# A nanobody against an Asp23/Gls24 family protein, substitution by substitution

The starting design was a nanobody (VHH) modelled against a largely helical surface of an Asp23/Gls24 family envelope stress response protein from Exiguobacterium. All structures and binding effects described here were inferred by computation, not observed in experiments.

Target sequence: MPYENGMHSTEGDVNVSRHVVEMIAAVAVKETKHVSFTQEDTKLSERALMKHVKVDESDEGITINLSLYIAYGQSIIKTVTAVQERITQDMDTMLAMTPRSVNVKVVGIQL

Starting binder sequence: QVQLQESGGGLVQAGGSLRLSCAASGNLLSFIMVGWYRQAPGKEREFVAAISNNGGTLYADSVKGRFTISRDNAKNTVYLQMNSLKPEDTAVYYCASGDFDYWGQGTQVTVSS

In silico complex, binder last:
Amino acid sequence: MPYENGMHSTEGDVNVSRHVVEMIAAVAVKETKHVSFTQEDTKLSERALMKHVKVDESDEGITINLSLYIAYGQSIIKTVTAVQERITQDMDTMLAMTPRSVNVKVVGIQL
Amino acid sequence: QVQLQESGGGLVQAGGSLRLSCAASGNLLSFIMVGWYRQAPGKEREFVAAISNNGGTLYADSVKGRFTISRDNAKNTVYLQMNSLKPEDTAVYYCASGDFDYWGQGTQVTVSS
Repeated sequence: MPYENGMHSTEGDVNVSRHVVEMIAAVAVKETKHVSFTQEDTKLSERALMKHVKVDESDEGITINLSLYIAYGQSIIKTVTAVQERITQDMDTMLAMTPRSVNVKVVGIQL
Repeated sequence: QVQLQESGGGLVQAGGSLRLSCAASGNLLSFIMVGWYRQAPGKEREFVAAISNNGGTLYADSVKGRFTISRDNAKNTVYLQMNSLKPEDTAVYYCASGDFDYWGQGTQVTVSS
């Protein structure tokens, strides 16, 4: 059961399931305009959305890696920044944690 | 052994309110996060709201401003207050631990027009 392992946060010695971090990030992406995990407007279950989130942990903190599609005509920099800021805010709100980094790879344009 | 059990669902007219309860048989504080999810017939289950053990809350945009999640640690219960209900809120509502190891059996909410 890969979701039973805890992860340490930079805000202290709190064991947090990788699954919890994945869910927070997935929700942030779903609720941010002009981005999506898939090229087409496909409604995915919460578990399917979470599989698109790659969480790596180390002694230096949590790194979140995403591959996203951006809506046509939108500024890539502004849209990626909005995702990064939303994830960072939601992790602080829910877990009192700050990710070491939120890395976004833009893989294409939404259809 | 920890078990989650939802209650409080029912039939309500659009614009009405319901309060759902998610009772934990064990210590609710052992969960870093507890969330509400919903699934309408033929659709994928979707996130509704979550509350962390530090009191932080997170809402899907579709319910923000209408739903309020809260917790009562003395009663080992998480609540979802649902106001201004719409027909599209019709679904089975589930509570689950944030790591999804523990799920309730669900409670039906039906909002008539």

Residues are numbered sequentially along each chain, not by an antibody scheme. In CDR1, binder I32 lay against target V16, and binder M33 against target V20 and M94. In CDR2, S52 hydrogen-bonded to the backbone of target M94, while L58 rested on target D90 and M94. In CDR3, F100 reached target M23, E46, R47 and M50. The framework also took part, with F47 covering target M23 and V27, and R45 forming a salt bridge with target E46.

Each step altered the parent sequence, meaning the best design up to that point, and was judged against it.

## Step 1: D101Y

For the D101Y variant, the predicted affinity declined. The CDR3 aspartate had only grazed target M1, whereas the larger tyrosine lay against target M1 and P2. Meanwhile, binder R45 lost its packing and salt bridge with target E46. Contact with a chain end, which is often mobile, may have been poor compensation. D101 was retained.

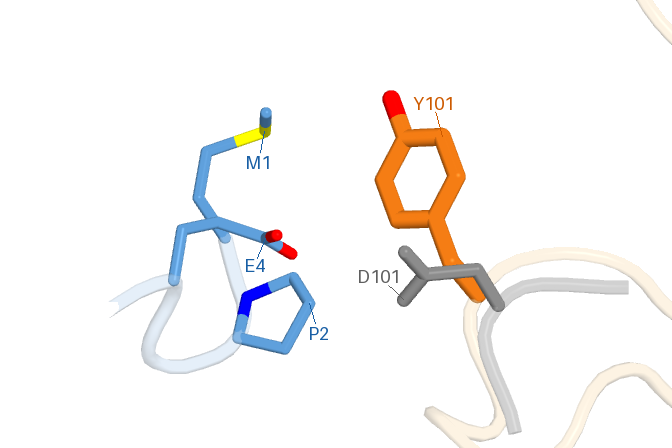
D101Y beside target M1, P2 and E4, with the old side chain in gray, the new one in orange and target residues in blue. Here and below, any dashes link polar atoms that lie close in one sampled model; the text follows the consensus of the predictions, so the two can differ.

## Step 2: L58K

With L58K on the binder, computed affinity decreased relative to the parent sequence. The lysine kept leucine's contacts with target D90 and M94 and added salt bridges to target E31 and D90, but it also brought positive charge near target R86. Binder R45 again lost its salt bridge to target E46. These costs, perhaps with that of partly burying a charge, apparently outweighed the new ion pairs, and leucine stayed.

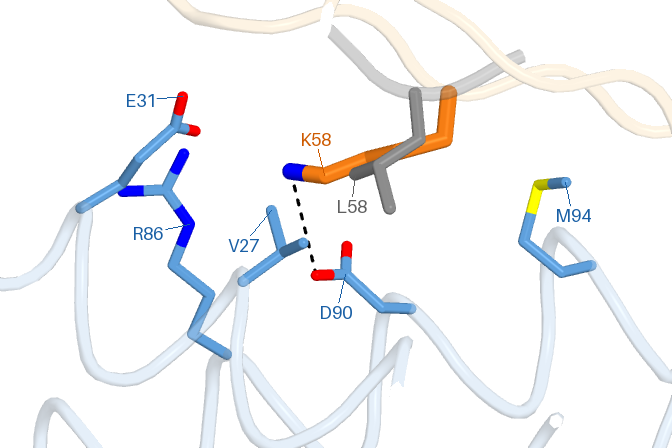
L58K among target E31, R86, D90 and M94.

## Step 3: G98E and D99Y

The predicted effect of G98E and D99Y on binding was favorable. In CDR3, glycine had scarcely reached target H19 and V20, and glutamate supplied a side chain that settled against V20. The tyrosine gave up the aspartate's backbone hydrogen bond to target H19, while binder I32 gained contact with target S17 and V20. Fuller packing around V20 was a plausible cause, although this step could not separate the substitutions. Both entered the parent sequence.

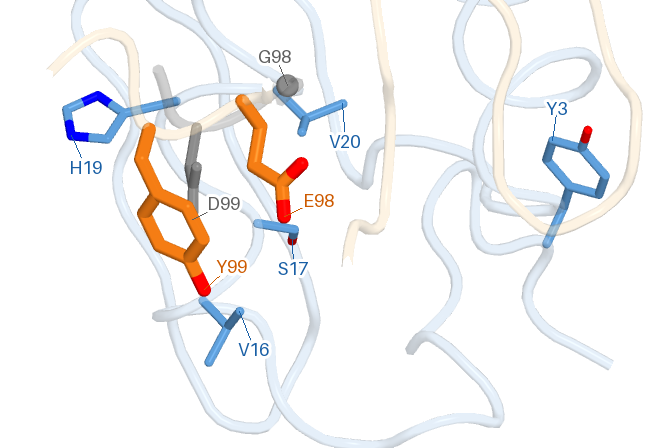
G98E and D99Y near target V16, S17, H19 and V20.

## Step 4: I32S and N54W

The binder carrying I32S and N54W was predicted to be a large regression from the parent sequence. Isoleucine had covered target V16, S17 and V20, but the small, polar serine only brushed the last two. In CDR2, tryptophan replaced a loosely engaged asparagine and met target V16 and L95. Lost hydrophobic packing, ill-fitting bulk or both could have been responsible. Neither substitution was kept.

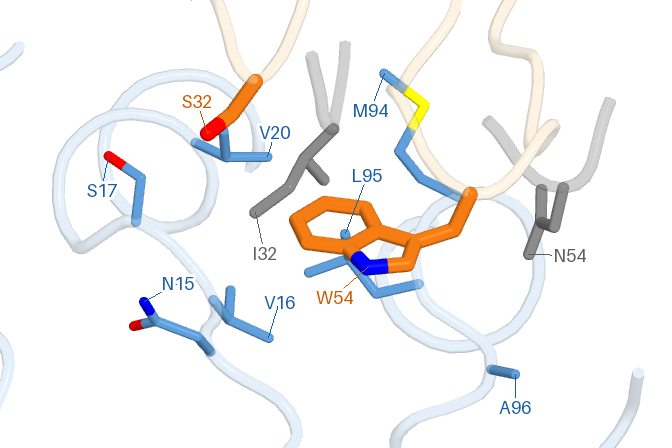
I32S and N54W with target V16, S17, V20, M94 and L95.

## Step 5: M33V

For the M33V variant, the modelled affinity improved. Methionine had contacted target V20, M23 and M94 in the parent sequence, and valine retained the two methionines. Elsewhere, binder E44 gained a salt bridge to target K30, though binder I32 lost some packing. A compact, branched side chain may have suited this hydrophobic patch because it has less flexibility to lose on binding. V33 was carried forward.

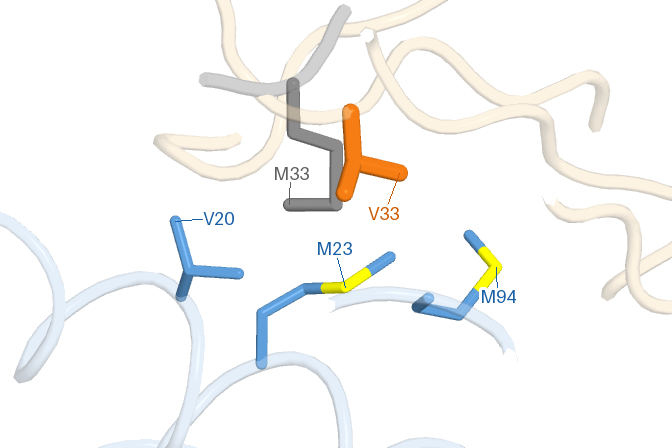
M33V facing target V20, M23 and M94.

## Step 6: A50S

With A50S on the binder, predicted affinity fell far below that of the parent sequence. Alanine and serine alike made only glancing contact with target M94, so the local contacts did not explain the size of the effect. The added CDR2 hydroxyl may have acted indirectly, since binder E44 lost its salt bridge to target K30 and binder E98 left target M23. Alanine was retained.

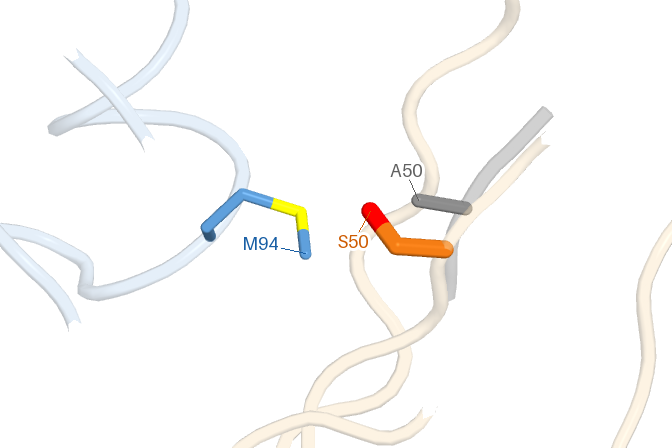
A50S next to target M94.

## Step 7: E98G

The computed effect of E98G on binding was strongly detrimental. Glutamate had lain against target V20 and M23, whereas the restored glycine hardly met that helix. Binder V33 also lost contact with target M23. Because Y99 stayed in place, this reversal isolated a contribution from E98, probably packing by the nonpolar stem of its side chain. E98 remained.

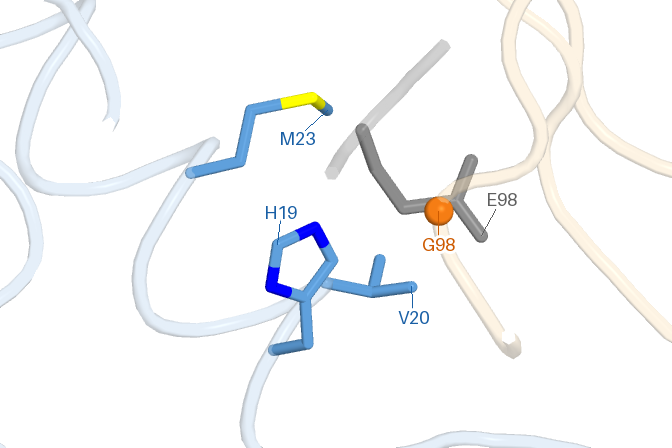
E98G beside target H19, V20 and M23.

## Step 8: S52Y and E98F

Together, S52Y and E98F gave a large predicted regression from the parent sequence. Serine had hydrogen-bonded to the backbone of target M94, and glutamate had rested on target V20 and M23. The variant could not be placed reliably on the target, so its contacts were unknown. Either aromatic ring might have crowded the interface, and the pair was discarded.

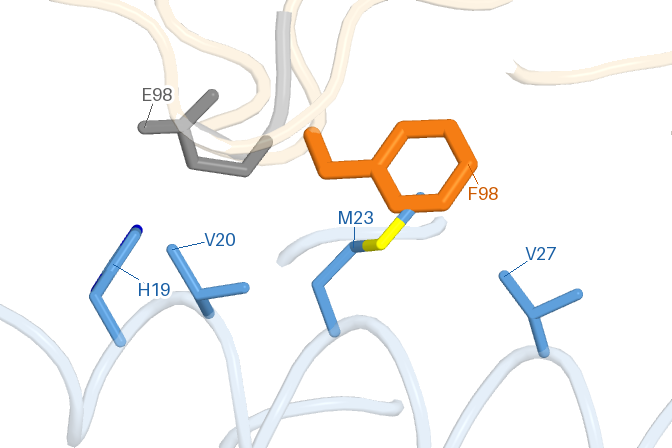
E98F, with the variant laid onto the parent's pose, near target H19, V20, M23 and V27.

## Step 9: I32W

For the I32W variant, the expected affinity held about steady. Tryptophan preserved isoleucine's contact with target V20 and extended to target M7 and V16, while binder E44 lost contact with target T42. The position evidently had room for a large hydrophobic group, but the added surface brought no clear advantage. The parent sequence kept I32.

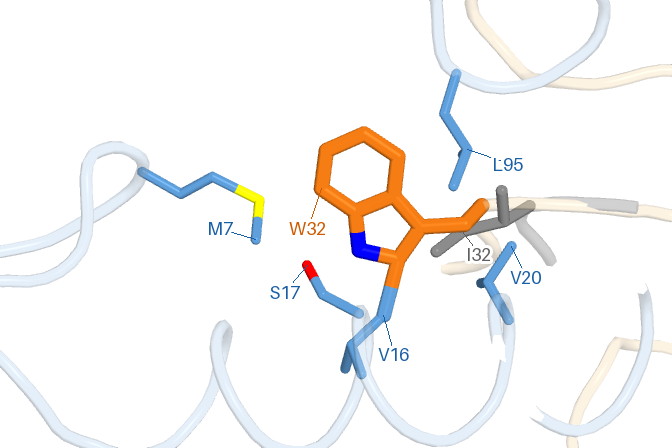
I32W among target M7, V16, S17 and V20.

## Step 10: V33A and F100L

With V33A and F100L on the binder, modelled affinity decreased relative to the parent sequence. Valine had engaged target M23 and M94, but alanine only skimmed V20 and M94. Leucine kept phenylalanine's contacts with target E46 and M50 and lost those with M23 and R47. Both smaller side chains thus withdrew from target M23, a possible cause that could not be assigned to either alone. Neither was adopted.

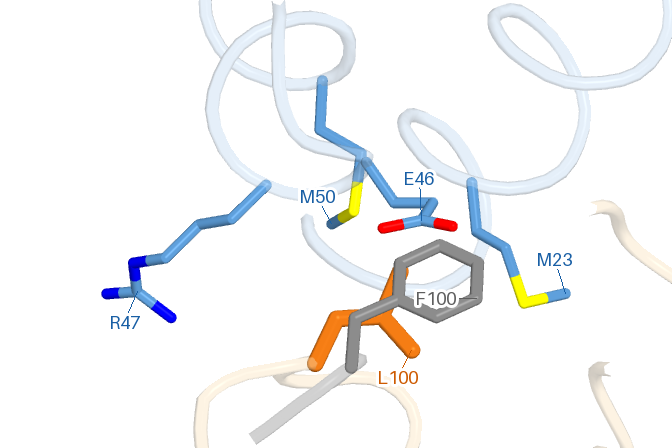
F100L with target M23, E46, R47 and M50.

## Step 11: Y99F

The predicted effect of Y99F on binding was roughly neutral. Tyrosine by now lay against target H19. Phenylalanine did likewise, adding contact with target N5 and a backbone hydrogen bond to target R47. The tyrosine hydroxyl therefore seemed dispensable, but without a clear gain Y99 stayed.

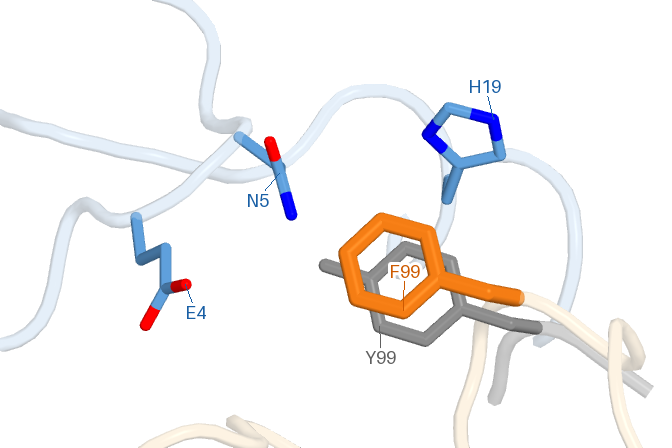
Y99F near target E4, N5 and H19.

## Step 12: V33P

The V33P binder was computed to be a severe regression from the parent sequence. Valine had sat against target M23 and M94, whereas the proline variant yielded no dependable model of the complex. Proline is similar in size, but it lacks a backbone amide hydrogen and restricts the chain, so it may have distorted the end of CDR1. Valine was retained.

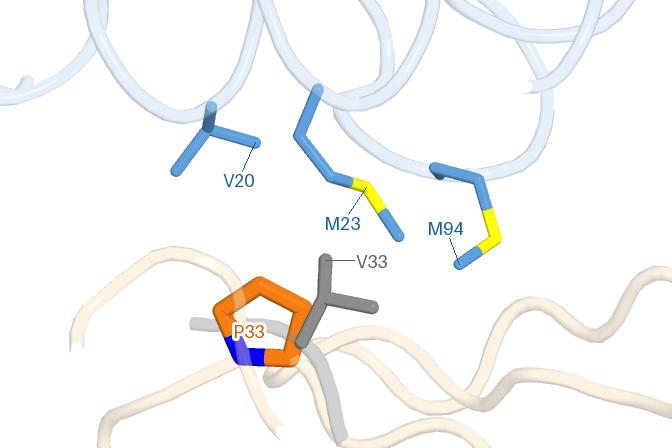
V33P, with the variant laid onto the parent's pose, beside target V20, M23 and M94.

## Step 13: Y99D and F100L

For the variant combining Y99D and F100L, the predicted affinity declined. Aspartate still contacted target H19, and leucine held target E46, R47 and M50 but again fell short of M23. The salt bridges from binder E44 and R45 to target K30 and E46 also disappeared. Losing M23 was a recurring suspect, although F100L was never tested alone. The parent sequence was unchanged.

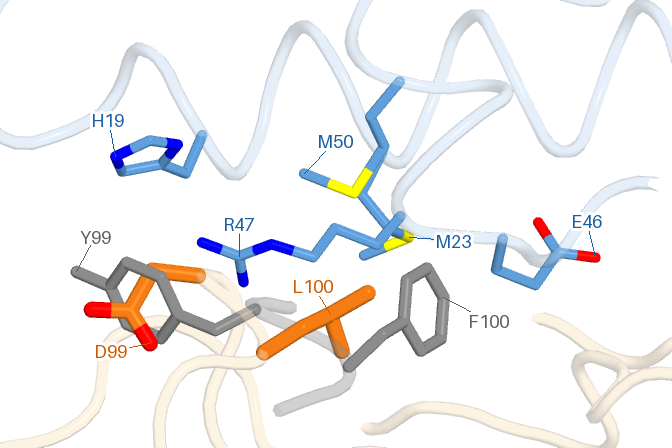
Y99D and F100L among target H19, M23, E46, R47 and M50.

## Step 14: I32F and S52K

With I32F and S52K on the binder, computed affinity decreased sharply relative to the parent sequence. Isoleucine had contacted target V20 and serine the backbone of target M94, but no trustworthy arrangement emerged for their replacements. Since position 32 had tolerated tryptophan, the long, charged lysine was the likelier cause, though this remained an inference. Both substitutions were dropped.

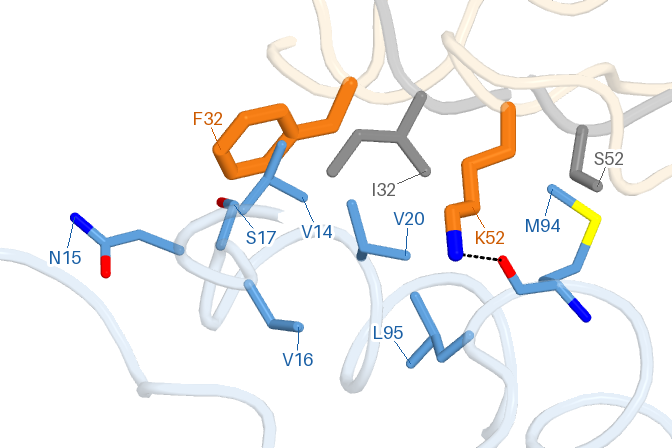
I32F and S52K near target V16, V20, M94 and L95.

## Step 15: I32D

The modelled effect of I32D on binding was detrimental. Isoleucine's packing against target V20 gave way to marginal contact with target N15, S17 and V20, and binder N54 lost a hydrogen bond to the backbone of target M94. A short, charged side chain probably made a poor partner for a surface that had accepted isoleucine and tryptophan. I32 remained.

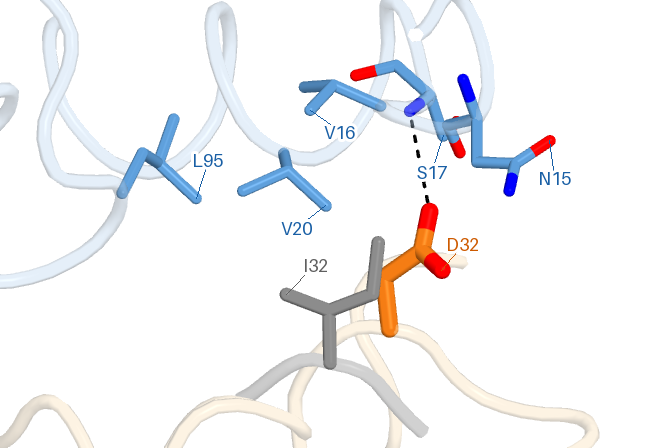
I32D beside target N15, V16, S17 and V20.

## Step 16: F100E

The F100E binder was a predicted regression from the parent sequence. The aromatic ring had spanned target M23, E46, R47 and M50, whereas glutamate made only a backbone hydrogen bond to R47. Binder E44 and R45 also lost their salt bridges. This single substitution suggested that the site favored hydrophobic bulk despite its charged residues, and F100 was kept.

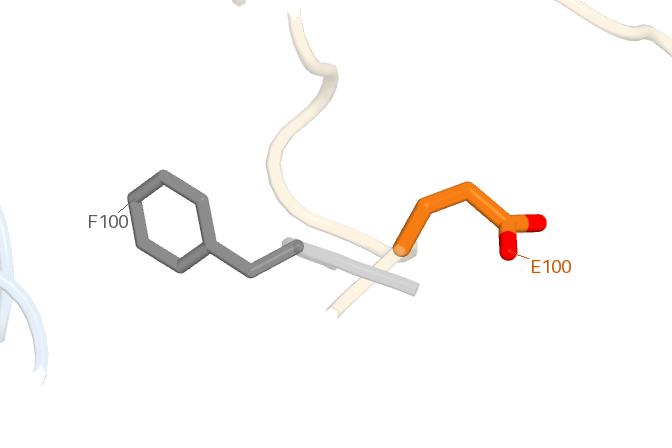
F100E, with the old binder laid onto the new pose and no target residue close enough to be drawn.

## Step 17: L58I

For the L58I variant, the predicted affinity improved. Isoleucine met the same target residues as leucine, namely D90, T93 and M94, so these contacts alone did not explain the gain. Moving the branch point nearer the backbone may have adjusted the fit. Binder Y59 gained a backbone hydrogen bond to target R86 and binder V33 reached target V20, although binder E98 left target M23. I58 joined the parent sequence.

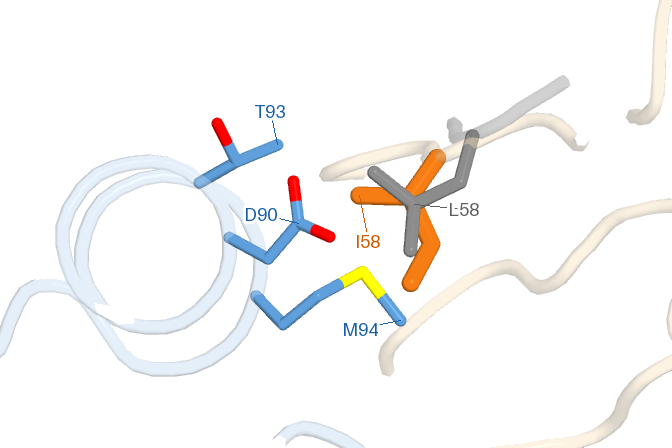
L58I against target D90, T93 and M94.

## Step 18: I58E

With I58E on the binder, expected affinity dropped far below that of the parent sequence. Isoleucine had lain across target D90, T93 and M94, but the glutamate variant could not be positioned with any certainty. A carboxylate here would plausibly both weaken hydrophobic packing and repel target D90. Isoleucine was retained.

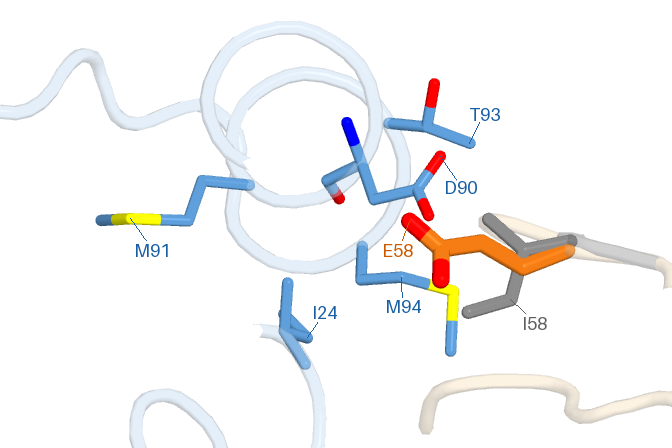
I58E, with the variant laid onto the parent's pose, near target D90, M91, T93 and M94.

## The design with M33V, L58I, G98E and D99Y

The best design overall carried M33V, L58I, G98E and D99Y. It was predicted to bind far better than the starting design, and its interface was modelled with confidence.

Final binder sequence: QVQLQESGGGLVQAGGSLRLSCAASGNLLSFIVVGWYRQAPGKEREFVAAISNNGGTIYADSVKGRFTISRDNAKNTVYLQMNSLKPEDTAVYYCASEYFDYWGQGTQVTVSS

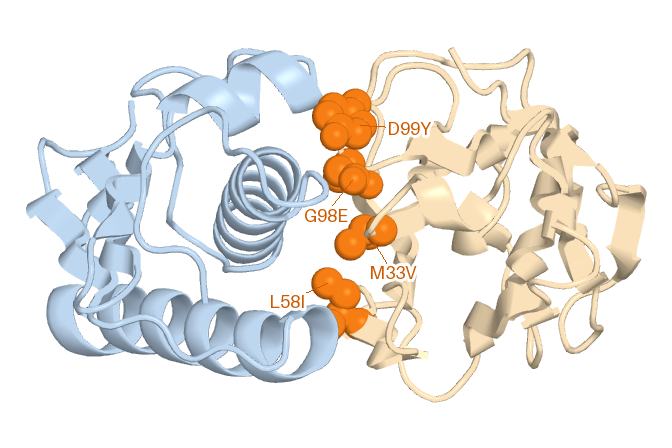
The whole final complex, with the target in pale blue, the binder in pale orange and side chains that differ from the start as orange spheres.

## What this target wants from a binder

The predictions favored close, largely nonpolar packing around target V20, M23 and M94. On the binder, this meant valine at 33, isoleucine at 58, a sizeable hydrophobic residue at 32 and phenylalanine at 100. Glutamate was strongly preferred to glycine at 98, while tyrosine and phenylalanine served about equally at 99. Around this core, binder S52 and N54 hydrogen-bonded to the backbone of target M94, and framework E44, R45 and D61 formed salt bridges with target K30, E46 and R86, respectively.

The predictions disfavored charge of either sign at binder position 58, acidic residues at 32 and 100, proline at 33, serine at 50 and tyrosine at 101. Large residues at 52 and 54, phenylalanine at 98, alanine at 33 and leucine at 100 were also suspect, though each appeared only alongside another substitution.